The target is a bacterial DUF503 domain-containing protein.

Target sequence: MMVAVCQIELYIPGCTSLKEKRFALKSVKTRIRNKFNVSVSEIDKNDKWQRATLGIAFICNDRKIIDSAFTQILTLIEGDVRLEVIDHIVDIY

Starting nanobody, numbered sequentially along the chain: QLQLVESGGGLVQAGGSMRLSCAASRNIADYMVGWHRQAPGKQRELVAKITGESTAYADSVKGRFTISRDNTKNTVYLQMNSLKVEDTAVYYCAAFDRRTDAHYWGQGTQVTVSS

All structures and binding effects here are computed predictions that would take experiments to confirm.

## Round 1: A58V/F96L/D101K

With A58V/F96L/D101K, the nanobody is predicted to bind more weakly than the starting design, which remains the baseline. Originally, its Ala58 grazes target Val81, Phe96 rests against target Tyr11, and Asp101 forms salt bridges with target Lys48 and Arg51. The variant has no reliable modelled pose. Placing a lysine beside those positive residues is a plausible problem, but the mutations are not tested separately.

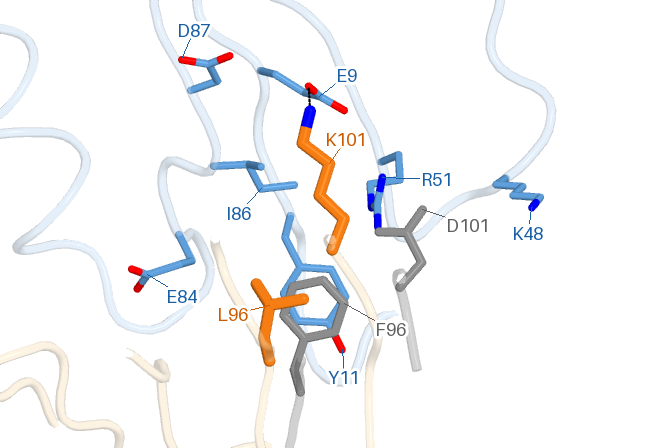
D101K and F96L near target Tyr11, Lys48 and Arg51, with old side chains in gray, new ones in orange and target residues in blue. Only one of the repeated predictions is pictured each time, with dashes for its possible hydrogen bonds; the text follows the consensus of the predictions, so the two can differ.

## Round 2: K49F/A56V

K49F/A56V is also predicted to bind more weakly. In the baseline, both CDR2 residues touch target Val81, while Lys49 also hydrogen-bonds to the target's Leu83 backbone and pairs with its Glu84. Phenylalanine can supply neither polar interaction, which may explain the loss, although the variant cannot be placed with confidence.

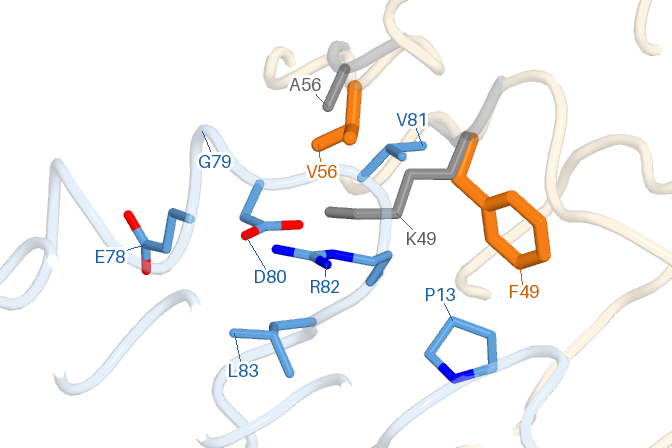
K49F and A56V, overlaid on the baseline pose near target Val81 and Leu83.

## Round 3: T51R/F96T/H103E

The T51R/F96T/H103E variant is predicted to bind far more tightly and becomes the baseline. At binder position 51, arginine turns a hydrogen bond with target Glu84 into a salt bridge. In CDR3, the smaller Thr96 still lies against target Tyr11. Glu103 keeps histidine's hydrogen bonds to target Tyr11 and Gln50 and also reaches the Gly14 backbone.

Elsewhere, binder Lys49 gains a hydrogen bond to the target's Val81 backbone, and Asp101 settles against Tyr11. Better charge pairing is an appealing explanation, but the gain belongs to the set as a whole.

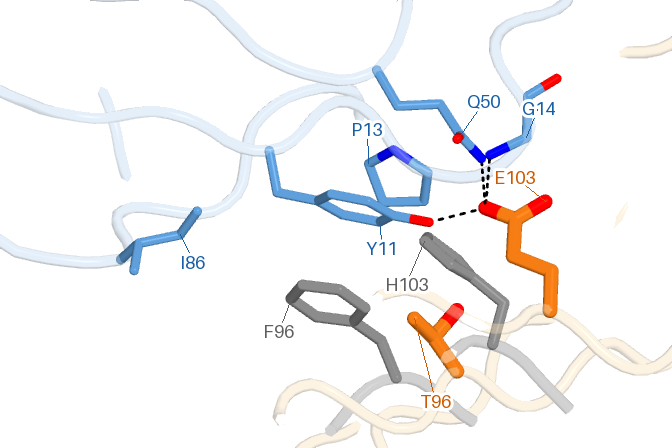
H103E and F96T with target Tyr11, Gly14 and Gln50.

## Round 4: S54K/A56N

S54K/A56N is predicted to bind more tightly, and both mutations are carried forward. Binder Ser54 has no lasting contact, whereas the longer, positive lysine reaches Glu78 on a target helix. Asn56 preserves alanine's packing against target Val81, and its amide adds a hydrogen bond to the Glu78 backbone. Either new interaction could contribute.

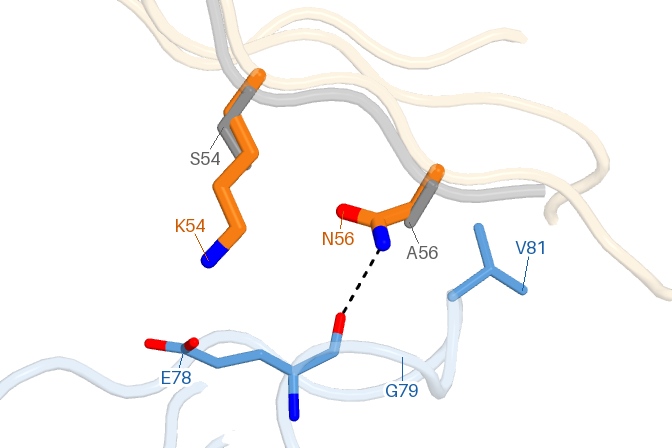
A56N and S54K beside target Glu78, Gly79 and Val81.

## Round 5: T96Q

With T96Q alone, the nanobody is predicted to bind far more weakly. Glutamine touches target Tyr11 as threonine does, but binder Asp101 loses its packing against that ring. The longer side chain may disturb the local fit of CDR3, though so small a contact change does not fully explain so large a drop.

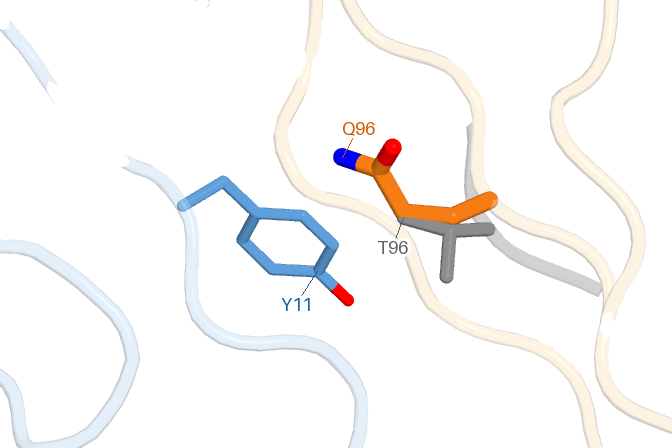
T96Q next to target Tyr11.

## Round 6: N56M/T96N/D101V

Much weaker binding is predicted for N56M/T96N/D101V. Binder Met56 lies against target Gly79 and Val81 but gives up the hydrogen bond to the Glu78 backbone, while Asn96 gains one to target Tyr11. Val101 packs against the target's Tyr11, Arg51 and Ile86, at the expense of the salt bridge to that arginine. The lost charge pair is a reasonable suspect, though any of the mutations could be involved.

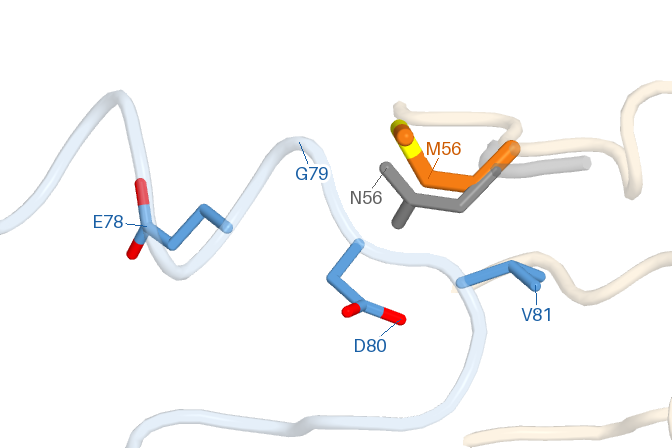
N56M with target Glu78, Gly79 and Val81.

## Round 7: E103A

E103A is predicted to bind about as tightly as the baseline, which keeps Glu103. Alanine drops the hydrogen bonds to target Tyr11, Gln50 and Gly14, and binder Met32 and Leu46 lose some packing. New hydrogen bonds may compensate: binder Arg44 reaches target Thr16, Thr96 reaches target Tyr11, and the Arg98 backbone reaches target Arg51. A well-connected residue is not necessarily an essential one.

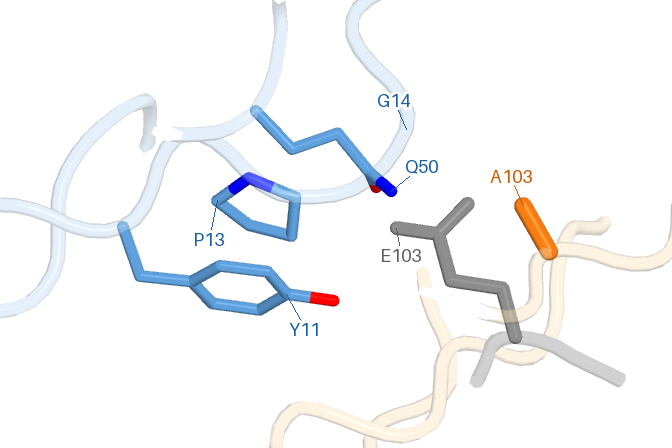
E103A near target Tyr11, Gly14 and Gln50.

## Round 8: M32L

The CDR1 mutation M32L gives a design predicted to bind more tightly, and it joins the baseline. Leucine retains methionine's packing against target Tyr11 and Glu84 but no longer touches Pro13. Binder Thr96 also gains a hydrogen bond to Tyr11. The branched, less flexible leucine may give the tyrosine a better-defined surface to sit against.

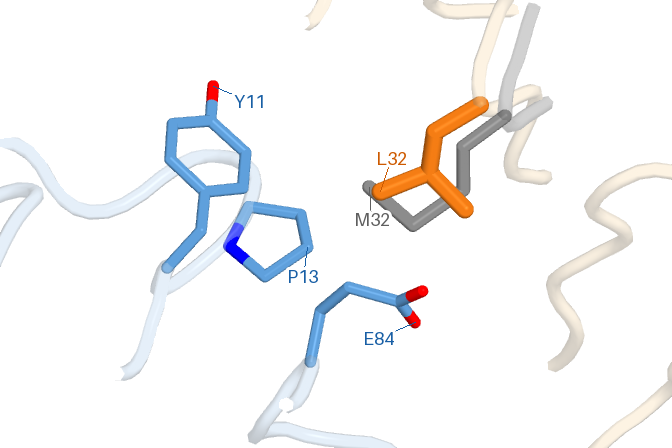
M32L among target Tyr11, Pro13 and Glu84.

## Round 9: A29T/D97E/E103N

A29T/D97E/E103N is predicted to bind far more weakly. Binder positions 29 and 97 make no persistent target contact before or after. Asn103 holds on to target Gln50 but loses the hydrogen bonds to Tyr11 and Gly14, while binder Leu32 picks up target Pro13. Since alanine is tolerated at 103 in round 7, those lost bonds are an incomplete explanation. An indirect effect on loop shape is possible.

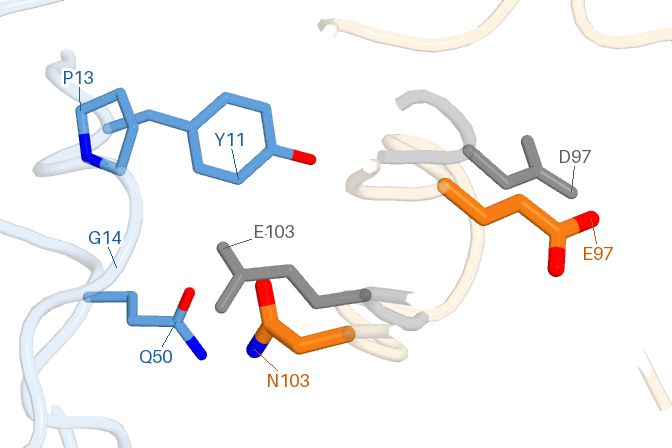
E103N and D97E, shown with target Tyr11, Gly14 and Gln50.

## Round 10: K49N

On its own, K49N yields a nanobody predicted to bind far more weakly. Binder Lys49 packs against target Val81, hydrogen-bonds to the Val81 and Leu83 backbones, and forms a salt bridge with Glu84. Asparagine, shorter and neutral, probably cannot span this network, though the variant has no dependable pose to inspect. A need for both reach and charge would also fit the phenylalanine result in round 2.

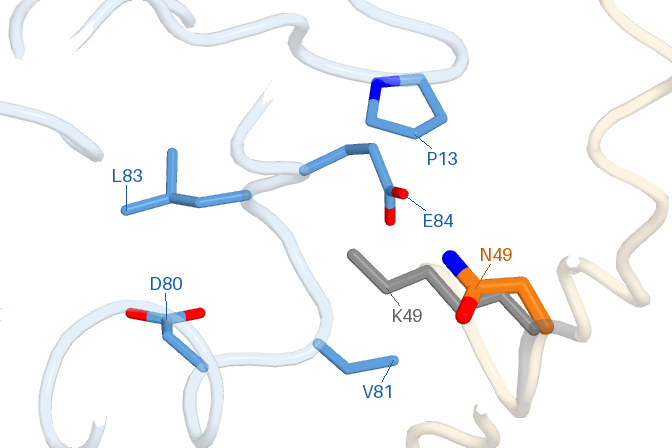
K49N, overlaid on the baseline pose beside target Val81, Leu83 and Glu84.

## Round 11: R98L

R98L is predicted to bind more tightly and enters the baseline. Binder Arg98 only brushes target Arg51 and Ile86. Leucine instead packs against target Tyr11, and its backbone hydrogen-bonds to target Arg51. The benefit may come from covering the aromatic ring and removing a positive charge near the target's arginine.

Other contacts adjust too. Binder His36 meets target Pro13, and Asp101 packs against target Arg51. The binder's own Arg51 trades packing against target Glu84 for a hydrogen bond to the Val85 backbone, while keeping its salt bridge.

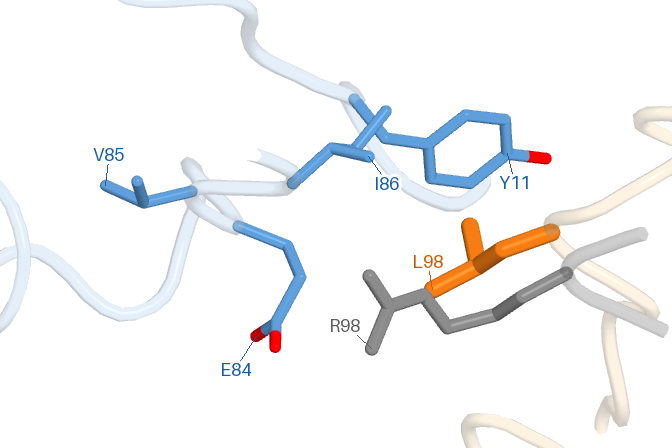
R98L with target Tyr11, Glu84, Val85 and Ile86.

## Round 12: Y57D/L98Y

Predicted binding weakens with Y57D/L98Y. Binder position 57 scarcely reaches target Val81 either way. Tyr98 keeps leucine's contacts and adds target Ile86, and some extra packing appears elsewhere, so the contacts do not explain the decline. Tyrosine's bulk or aspartate's charge could carry a less visible cost.

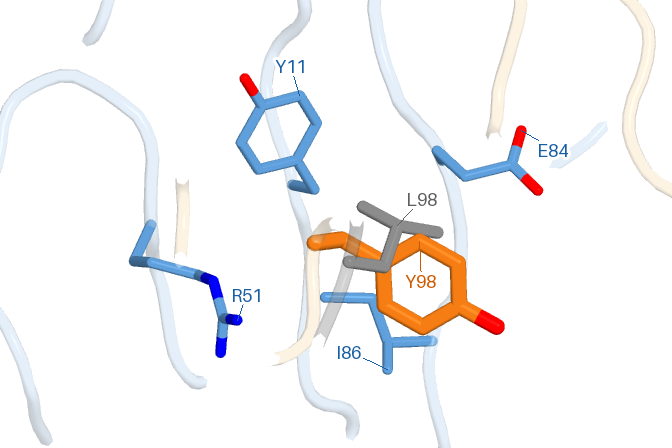
L98Y near target Tyr11, Arg51 and Ile86.

## Round 13: Y57F

Y57F leaves predicted binding essentially unchanged, and the baseline retains Tyr57. Both rings only skim target Val81, suggesting that the tyrosine hydroxyl does little at this interface.

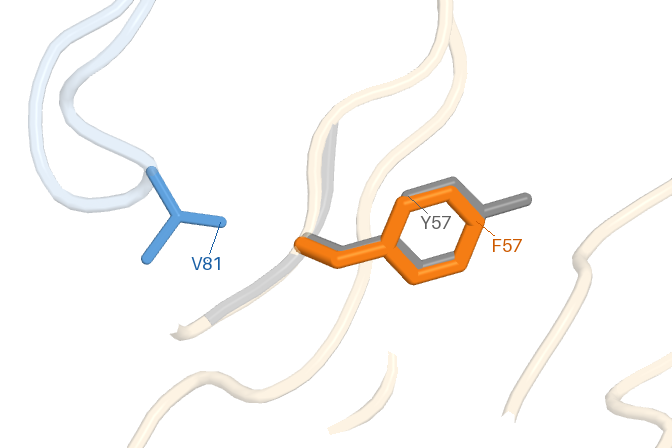
Y57F beside target Val81.

## Round 14: R51P/Y57V

The R51P/Y57V nanobody is predicted to bind far more weakly. Its Val57 remains at the fringe of target Val81, while Pro51 loses the salt bridge to target Glu84 and the hydrogen bond to the Val85 backbone. Binder Lys49 shifts its packing from Val81 to Glu84, Asn56 lets go of the target's Glu78 backbone, and Asp101 loses packing against target Arg51. Proline is the likelier cause, since it removes a charge and constrains the backbone, but it is not tested alone.

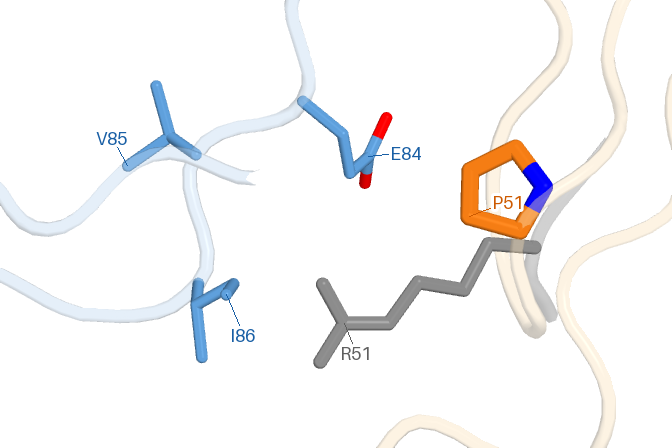
Binder mutation R51P with target Glu84, Val85 and Ile86.

## Round 15: N56M

By itself, N56M is predicted to bind about as tightly as the baseline, so Asn56 stays. Methionine again exchanges the hydrogen bond to the target's Glu78 backbone for packing against Gly79, while keeping Val81. The trade appears even, which points toward T96N, D101V or their combination as the source of the loss in round 6.

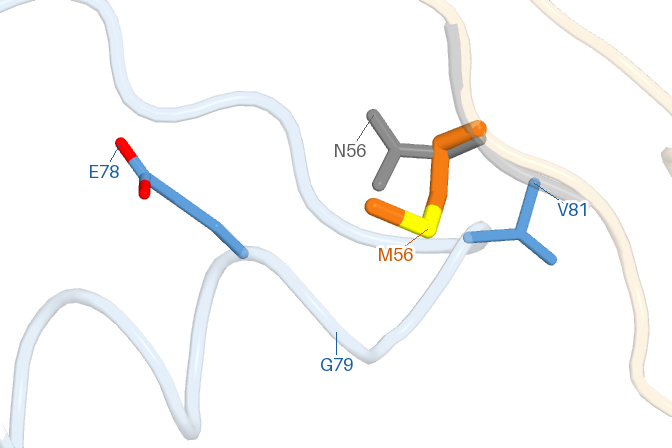
N56M alongside target Glu78, Gly79 and Val81.

## Round 16: L32A/K54Y/Y57W

L32A/K54Y/Y57W is predicted to bind far more weakly. In the baseline, binder Leu32 packs against target Tyr11 and Glu84, Lys54 now pairs with target Glu84 rather than Glu78, and Tyr57 hardly meets the target. The variant's placement is uncertain. Lost packing, lost charge and added aromatic bulk could each play a part.

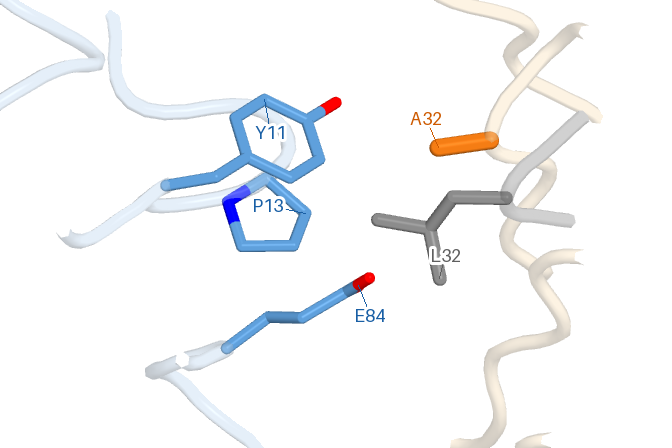
L32A near target Tyr11, Pro13 and Glu84.

## What the predictions favor

The best design overall is the round 11 baseline, carrying M32L/T51R/S54K/A56N/F96T/R98L/H103E. It has a confidently modelled interface and is predicted to bind far more tightly than the start.

Final sequence: QLQLVESGGGLVQAGGSMRLSCAASRNIADYLVGWHRQAPGKQRELVAKIRGEKTNYADSVKGRFTISRDNTKNTVYLQMNSLKVEDTAVYYCAATDLRTDAEYWGQGTQVTVSS

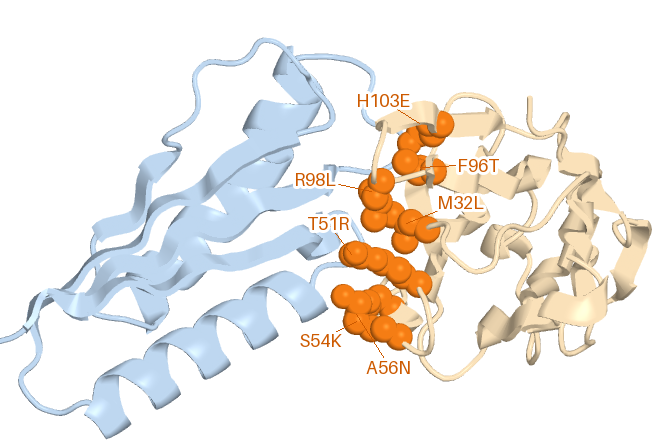
The whole final complex, with the target in pale blue, the binder in pale orange and side chains that differ from the start as orange spheres.

The predictions favor long, positive side chains in CDR2. Binder Lys49, Arg51 and Lys54 converge on target Glu84, and the first two also hydrogen-bond to nearby target backbone. Lys49 has the clearest individual support. CDR3 faces the opposite charge, and the favored designs keep Asp101 paired with the target's Arg51.

Around target Tyr11, the preference is for leucine at binder positions 32 and 98 and a compact threonine at 96. Framework residues His36, Arg44, Leu46 and Trp105 extend the interface over target Pro13 and Gly14. There is more latitude at binder positions 56, 57 and 103, where methionine, phenylalanine and alanine, respectively, leave predicted binding about the same.

The clearest changes to avoid are a short, neutral replacement for Lys49 and glutamine at 96. On the less direct evidence of combined mutations, the predictions also discourage proline at 51, shrinking Leu32, and giving up the charge at 54 or 101.